Mutating a nanobody against a 2OG-Fe(II) oxygenase

A phenylalanine on a strand of the target, a 2OG-Fe(II) oxygenase from Denitrobaculum tricleocarpae, marks the site studied here, which also includes aliphatic side chains and a pair of acidic residues. The binder is a nanobody of 114 residues. All structures and changes in binding described here are computed, and none is measured.

Target sequence: MQGAAPYGVLQYVIRNRQIQKYLDEKLARRIRPEVEKAFQTGFSKREDYRIAAYAAASGDSLAAHRDNPTAKTRHRRFSVFVTLNAEDFEGGALRFREYGCQDYRVGTGSAIIWSCSLLHEVRPVTQGQRFILGTHFFGN

Starting nanobody: QVQLQESGGGLVQAGGSLRLSCAASGSTFKPGRQGWYRQAPGKQREFVAISLFEIELYAGSVKGRFTISRDNAKNTVYLQMNSLEPEDTAVYYCNVREGRNRYWGQGTQVTVSA

Computed backbone of the complex, before any changes:
Amino acid sequence: MQGAAPYGVLQYVIRNRQIQKYLDEKLARRIRPEVEKAFQTGFSKREDYRIAAYAAASGDSLAAHRDNPTAKTRHRRFSVFVTLNAEDFEGGALRFREYGCQDYRVGTGSAIIWSCSLLHEVRPVTQGQRFILGTHFFGN
Amino acid sequence: QVQLQESGGGLVQAGGSLRLSCAASGSTFKPGRQGWYRQAPGKQREFVAISLFEIELYAGSVKGRFTISRDNAKNTVYLQMNSLEPEDTAVYYCNVREGRNRYWGQGTQVTVSA
């Protein structure tokens, strides 16, 4: 098991430094101005990039939670994921239940960014397997 | 622009092994860009294995039995299939992503007899 997932979803930490640098250039740098525009604040740091896997065979989902509820996670400000294979699964939508029943799904290569303090859930994957690339941003 | 050629399919008895190959031309494999999919008659195409950022990910039904690998010098990706079951019978497709495009080979038939 690559890393712990308190929500029962398998996660794989990206340890290759060239891939980390690529993601910093192609994802984090593109996201920073959008976060600053939308939230009137920024970030300077990130956690390790991780790939999360959700399988329909085990009904994988994430129950409603916030990303920064504990002392170990209190530093987190923004969460992001990029969908890696939108055409290969059904279900698995992101939902913010405090704001209604709207489900959010994005295509392969597209990102969703939200405040770590928002209550959110991942609806069950009902067919196939869902892979996303994610991290948390923090700092000034 | 990317051309993919699968090989290595065939007829095998349950419990047997096969190794599929996918040779690419017109592009160089990059991390996180290669995969194998399969389609059985009357069913939707399903994910089998992908190589993502040097991490190998597998469908639950094949994990522990199938292994994806690659040879960058030959521009070739492989699928080693062990402990084959009749339910593995399908046309197997190699897939490469370049930008937003997915390129598919023509497929290779794998038939597993009881």

Numbering runs sequentially along each chain, without an antibody numbering scheme. Each trial mutates the working design, the best so far, and is compared with it.

Trial 1. What does F53L/Y58M do in the binder's CDR2? Result: the variant ranks worse. Binder Phe53 packs against target Ile19 and Leu23 on a helix, while binder Tyr58 only grazes target Gln129. The variant cannot be placed reliably on the target. Leucine may fill the nonpolar patch less fully than a ring, but either mutation could be responsible.

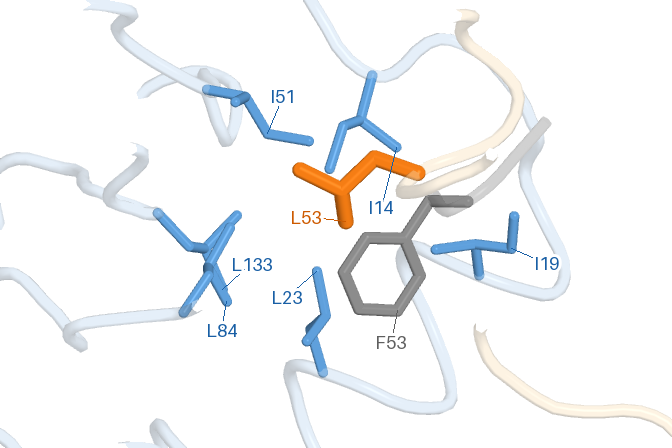
F53L laid onto the earlier pose near target Ile19 and Leu23, with the old side chain gray, the new one orange and target residues blue. Dashes in these pictures mark polar contacts in a single prediction; a bond that most other predictions lack is treated as absent in the text.

Trial 2. How does R97K fare in CDR3? Result: it ranks about the same, and the working design stays. Binder Arg97 forms a salt bridge with target Glu87 and rests against target Thr108. Lysine keeps only the Thr108 contact, despite its positive charge. Binder Arg33 now pairs with Glu87, which may make up for the lost bridge.

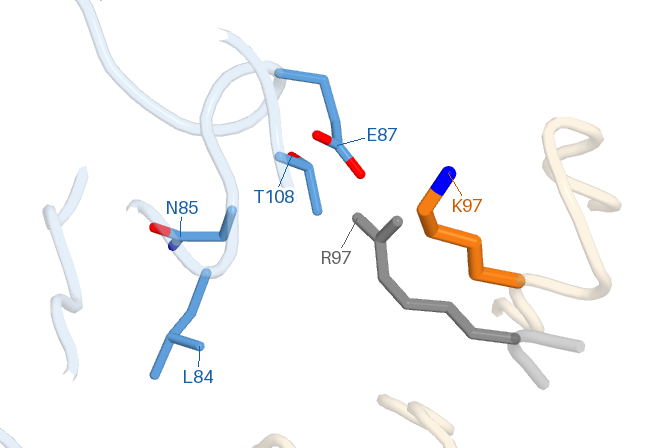
R97K beside target Glu87 and Thr108.

Trial 3. What follows from L52G in CDR2? Result: it underperforms in silico. Binder Leu52 lies against target Leu84, and with glycine no dependable binding arrangement emerges. Removing the side chain probably leaves a gap between nonpolar surfaces, and glycine may also loosen the loop.

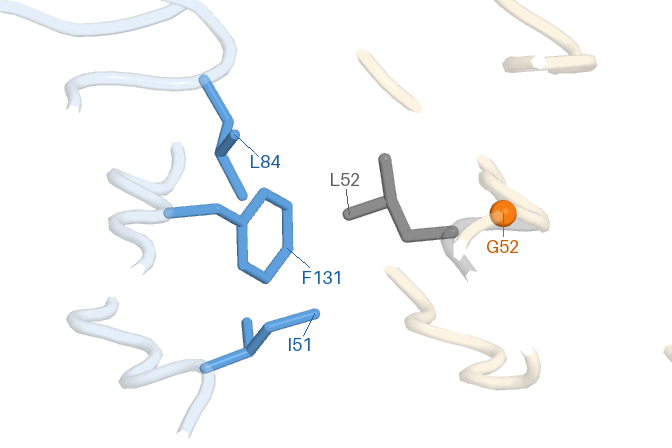
L52G laid onto the earlier pose near target Ile51, Leu84 and Phe131.

Trial 4. What is the effect of A59S/R97E, in CDR2 and CDR3? Result: the pair is predicted to be harmless but brings no gain, so it is not kept. Binder Ala59 hydrogen-bonds through its backbone to target Gln129, whereas serine hardly reaches that residue. Binder Glu97 loses the bridge to target Glu87 and only brushes Thr108. Meanwhile binder Arg33 packs against target Asn85 and bridges to both Glu87 and Asp88. This compensation may explain why a charge reversal beside an acidic patch is tolerated.

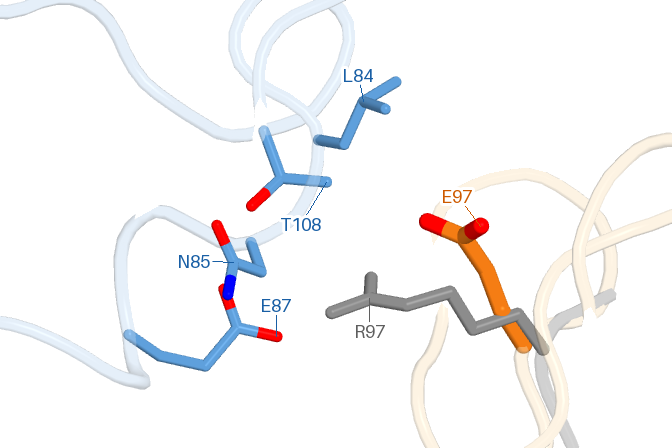
R97E near target Asn85, Glu87 and Thr108.

Trial 5. How does the CDR2 pair F53N/A59Y compare? Result: predicted affinity is lower. Asparagine puts a small polar amide where binder Phe53 meets target Ile19 and Leu23. Tyrosine adds bulk where the binder's backbone bonds to target Gln129. Either could disturb the fit, and the variant's position is too uncertain to say which does.

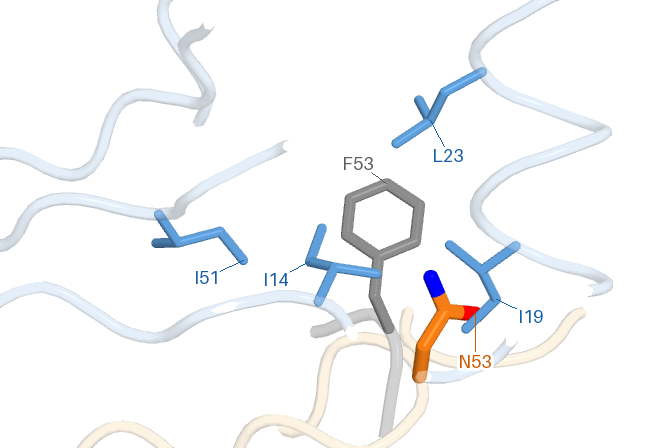
F53N laid onto the earlier pose near target Ile14, Ile19 and Leu23.

Trial 6. What happens with F53M? Result: the ranking is essentially unchanged, and phenylalanine stays. Binder Met53 retains the contact with target Ile19 but not Leu23. Binder Glu54 also loses its hydrogen bond to target Asn16, while binder Arg33 gains a salt bridge to target Glu87. A long, flexible, nonpolar side chain seems able to stand in for the ring here, perhaps helped by that new bridge.

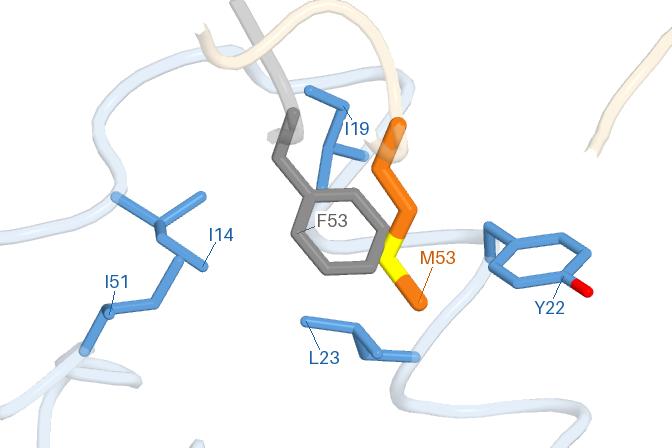
F53M near target Ile19, Tyr22 and Leu23.

Trial 7. What comes of P31V/L57T, in CDR1 and CDR2? Result: the pair is predicted to be harmful. Binder Pro31 has no consistent target contact, but binder Leu57 packs against target Tyr12 and Phe131. The variant finds no convincing placement. Threonine, shorter and partly polar, probably covers those rings poorly, though losing proline could also alter the shape of CDR1.

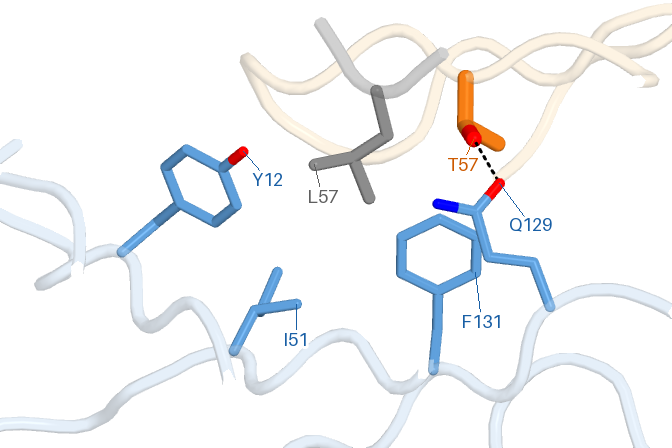
L57T near target Tyr12, Ile51 and Phe131.

Trial 8. How does P31D/I55E, again in CDR1 and CDR2, perform? Result: it ranks below the working design. Binder Ile55 sits against target Tyr12, Ile14 and Ile51, a largely nonpolar cluster on strands and a loop. Burying glutamate there would strip water from a charge without offering an opposite one. That is a plausible cause, but the variant's contacts cannot be trusted and Asp31 may contribute.

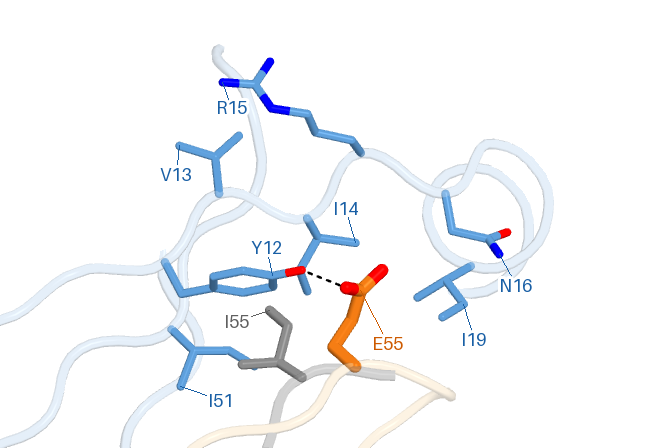
I55E near target Tyr12, Ile14 and Ile51.

Trial 9. What does Y58W do in CDR2? Result: predicted affinity falls. Binder Tyr58 makes only a glancing contact with target Gln129, yet tryptophan leaves the complex without a well-defined arrangement. The contacts do not explain this. Since a change at position 58 can hurt by itself, trial 1 cannot be read as a clean test of Leu53.

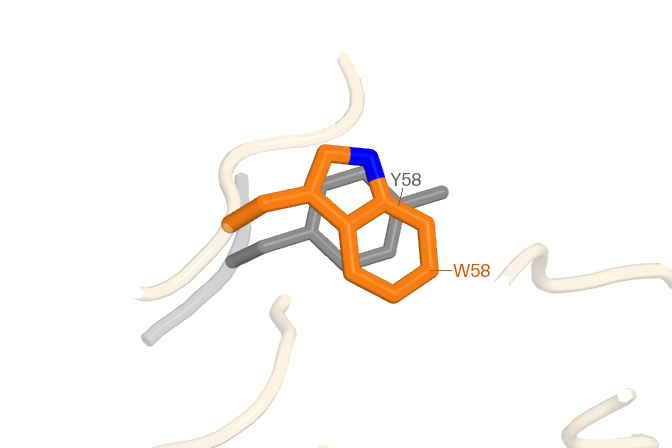
Y58W, with no target residue close enough to be drawn.

Trial 10. How does R97M rank? Result: it performs on a par with the working design and is not adopted. Methionine gives up the salt bridge to target Glu87 but still packs against target Thr108, and binder Leu52 picks up a contact with target Ile51. With lysine, glutamate and methionine all tolerated, a positive charge at binder position 97 appears dispensable.

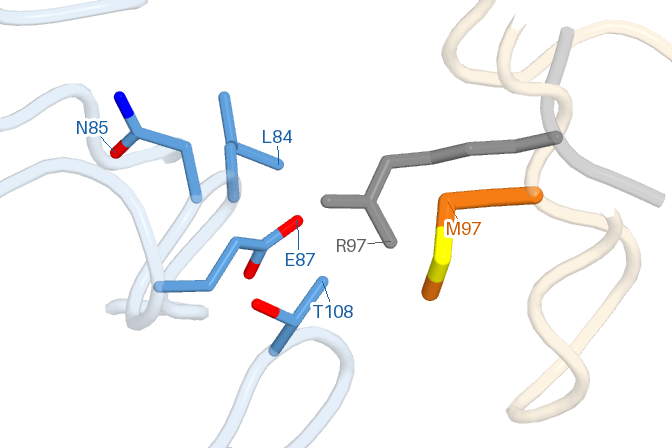
R97M beside target Glu87 and Thr108.

Trial 11. What is the outcome of E54T/Y58G in CDR2? Result: the variant underperforms in silico. Binder Glu54 hydrogen-bonds to target Asn16 and leans on Ile19. Threonine may be too short to do both, and glycine at 58 may make the binder's backbone too flexible. With no reliable model of the complex, the two effects cannot be separated.

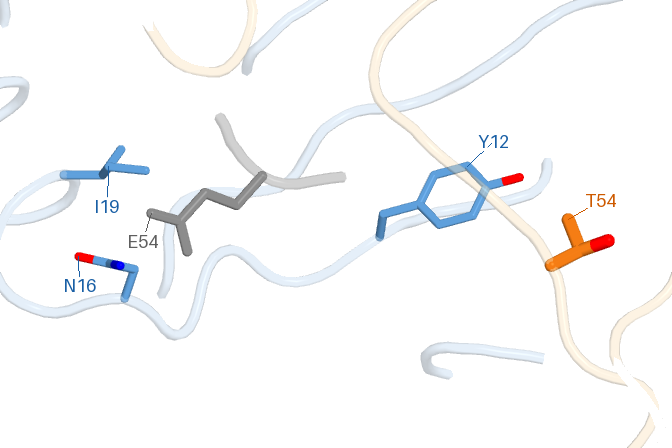
E54T laid onto the earlier pose near target Tyr12, Asn16 and Ile19.

Trial 12. How does L52F/L57R fare in CDR2? Result: it ranks worse. The two binder leucines cover nonpolar target residues, Leu84 for position 52 and Tyr12 and Phe131 for position 57. Phenylalanine may crowd the first spot, while arginine brings a charge to the second. These remain guesses, as the variant does not settle into a credible position.

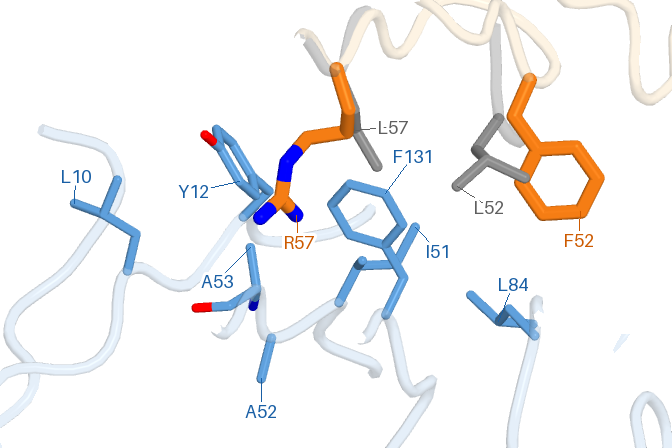
L52F and L57R laid onto the earlier pose near target Tyr12, Ile51, Leu84 and Phe131.

Trial 13. What does F53H do? Result: it is predicted to be harmful. Histidine keeps a flat ring at the binder position facing target Ile19 and Leu23, but the ring is smaller and more polar, and the modelled placement becomes unreliable. Given that methionine is tolerated, this patch seems to need nonpolar surface more than aromatic character.

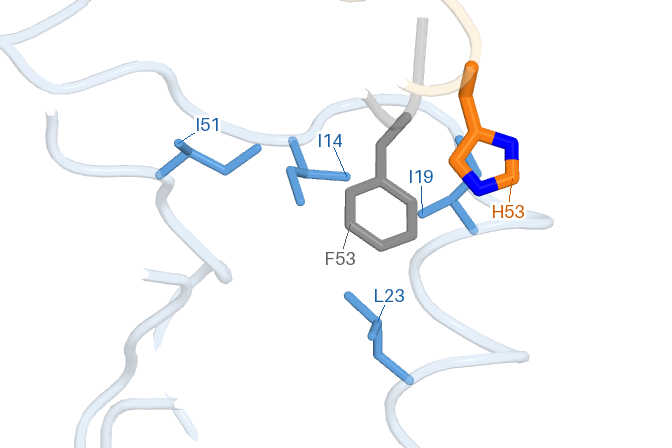
F53H laid onto the earlier pose near target Ile19, Leu23 and Ile51.

Trial 14. And what does F53V do? Result: predicted affinity is lower. Valine is nonpolar, but it is short and branches next to the backbone, so it probably cannot reach target Ile19 and Leu23 as binder Phe53 does. No clear binding mode is found. Together, the single mutations at 53 suggest that both reach and hydrophobicity matter.

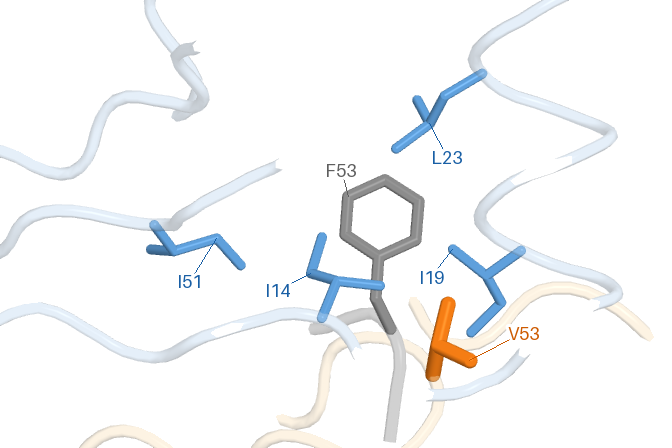
F53V laid onto the earlier pose near target Ile19, Leu23 and Ile51.

Trial 15. How does L57F compare? Result: it outperforms the working design by a wide margin in silico and replaces it. Binder Phe57 keeps leucine's contacts with target Tyr12 and Phe131 and adds target Ile51 and Ala53. The broader ring probably fills this nonpolar strand surface more completely. Elsewhere, binder Phe53 gains target Ile51 and Leu84, and binder Pro31 meets target Tyr22. Binder Tyr37 and Arg102 lose their packing against target Asp88 and Glu87, respectively. As the only mutation, L57F accounts for the net gain.

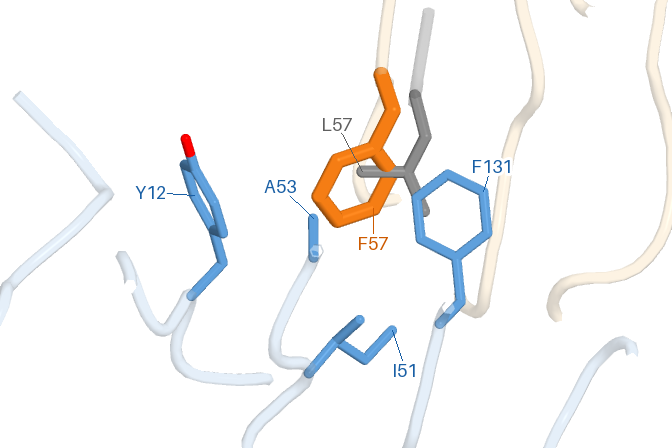
L57F among target Tyr12, Ile51, Ala53 and Phe131.

Trial 16. With Phe57 in place, what does F53M/R100N do in CDR2 and CDR3? Result: the variant ranks far worse. Binder Phe53 now contacts target Ile14, Ile19, Leu23, Ile51 and Leu84, and binder Arg100 hydrogen-bonds to the backbone of target Thr108. The variant cannot be positioned with confidence. Methionine, tolerated in trial 6, may no longer suffice in this more enclosed pocket, or asparagine may be too short to replace arginine. Neither mutation is tested alone on this design.

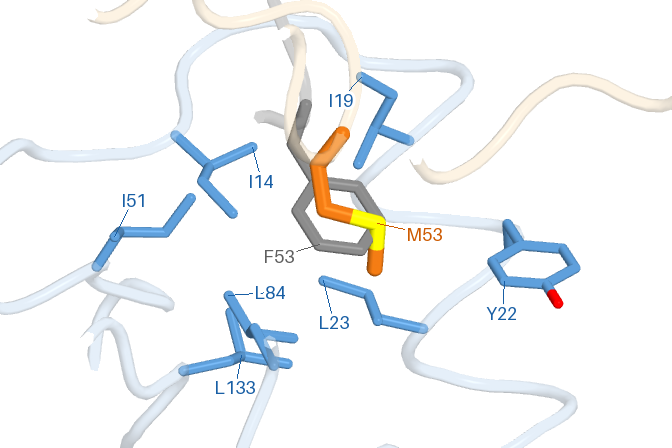
F53M near target Ile14, Ile19, Leu23, Ile51 and Leu84.

Trial 17. What is the effect of K30T/R97L, in CDR1 and CDR3? Result: predicted affinity is much higher, and both mutations join the working design. Binder Lys30 has no lasting contact, and threonine just brushes target Tyr22. Binder Leu97 trades the salt bridge with target Glu87 for packing against Thr108. Binder Arg33 bridges to Glu87 and hydrogen-bonds to the backbone of target Leu84, while binder Tyr37 again packs against target Asp88. Binder Phe57 loses target Ala53, and binder Arg102 loses its bridge to Asp88. Leucine may leave Arg33 room to engage the target, but earlier replacements at 97 bring no gain, and neither mutation can be credited alone.

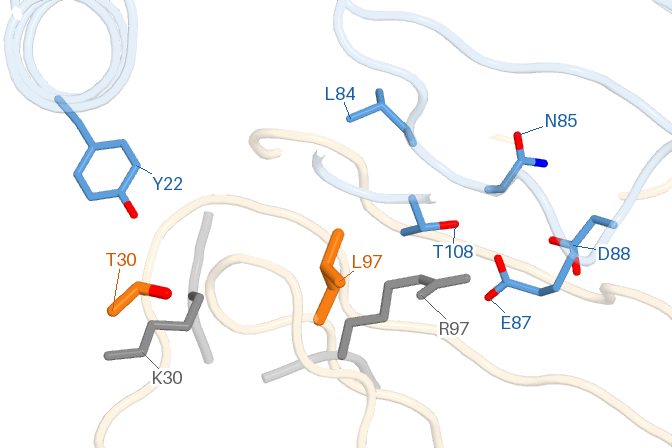
K30T and R97L near target Tyr22, Glu87 and Thr108.

The best design overall carries K30T/L57F/R97L. It ranks far better than the start, and its predicted interface is moderately confident.

Final nanobody: QVQLQESGGGLVQAGGSLRLSCAASGSTFTPGRQGWYRQAPGKQREFVAISLFEIEFYAGSVKGRFTISRDNAKNTVYLQMNSLEPEDTAVYYCNVLEGRNRYWGQGTQVTVSA

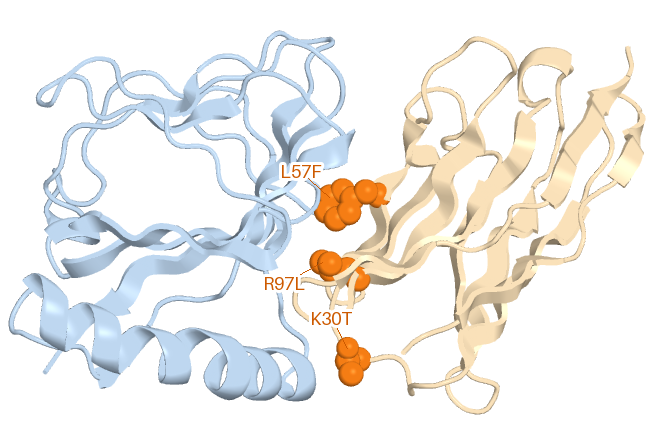
The whole final complex, with the target pale blue, the binder pale orange and the side chains that differ from the start as orange spheres.

What the predictions favor against this target is a nonpolar CDR2 with polar contacts around it. Binder position 57 does best with phenylalanine, against target Tyr12, Ile51 and Phe131. Position 53 favors a large nonpolar side chain, most safely phenylalanine, for the pocket of target Ile14, Ile19, Leu23, Ile51, Leu84 and Leu133. Binder Leu52 and Ile55 supply aliphatic packing alongside, and binder Phe47 and Ile50 help cover target Phe131.

Around this core, the best model pairs binder Arg33 and Arg102 with target Glu87. It has hydrogen bonds from binder Tyr37, Glu54 and Arg100 to target Asp88, Asn16 and Ser110, respectively, though none of these binder residues is tested alone. Position 97 needs no charge, and leucine against target Thr108, together with binder Thr30, is the favored combination.

The predictions argue against glycine at binder position 52, short or polar residues at 53, and tryptophan at 58. Polar or charged side chains at 55 and 57 also look unfavorable, although that evidence comes only from paired mutations.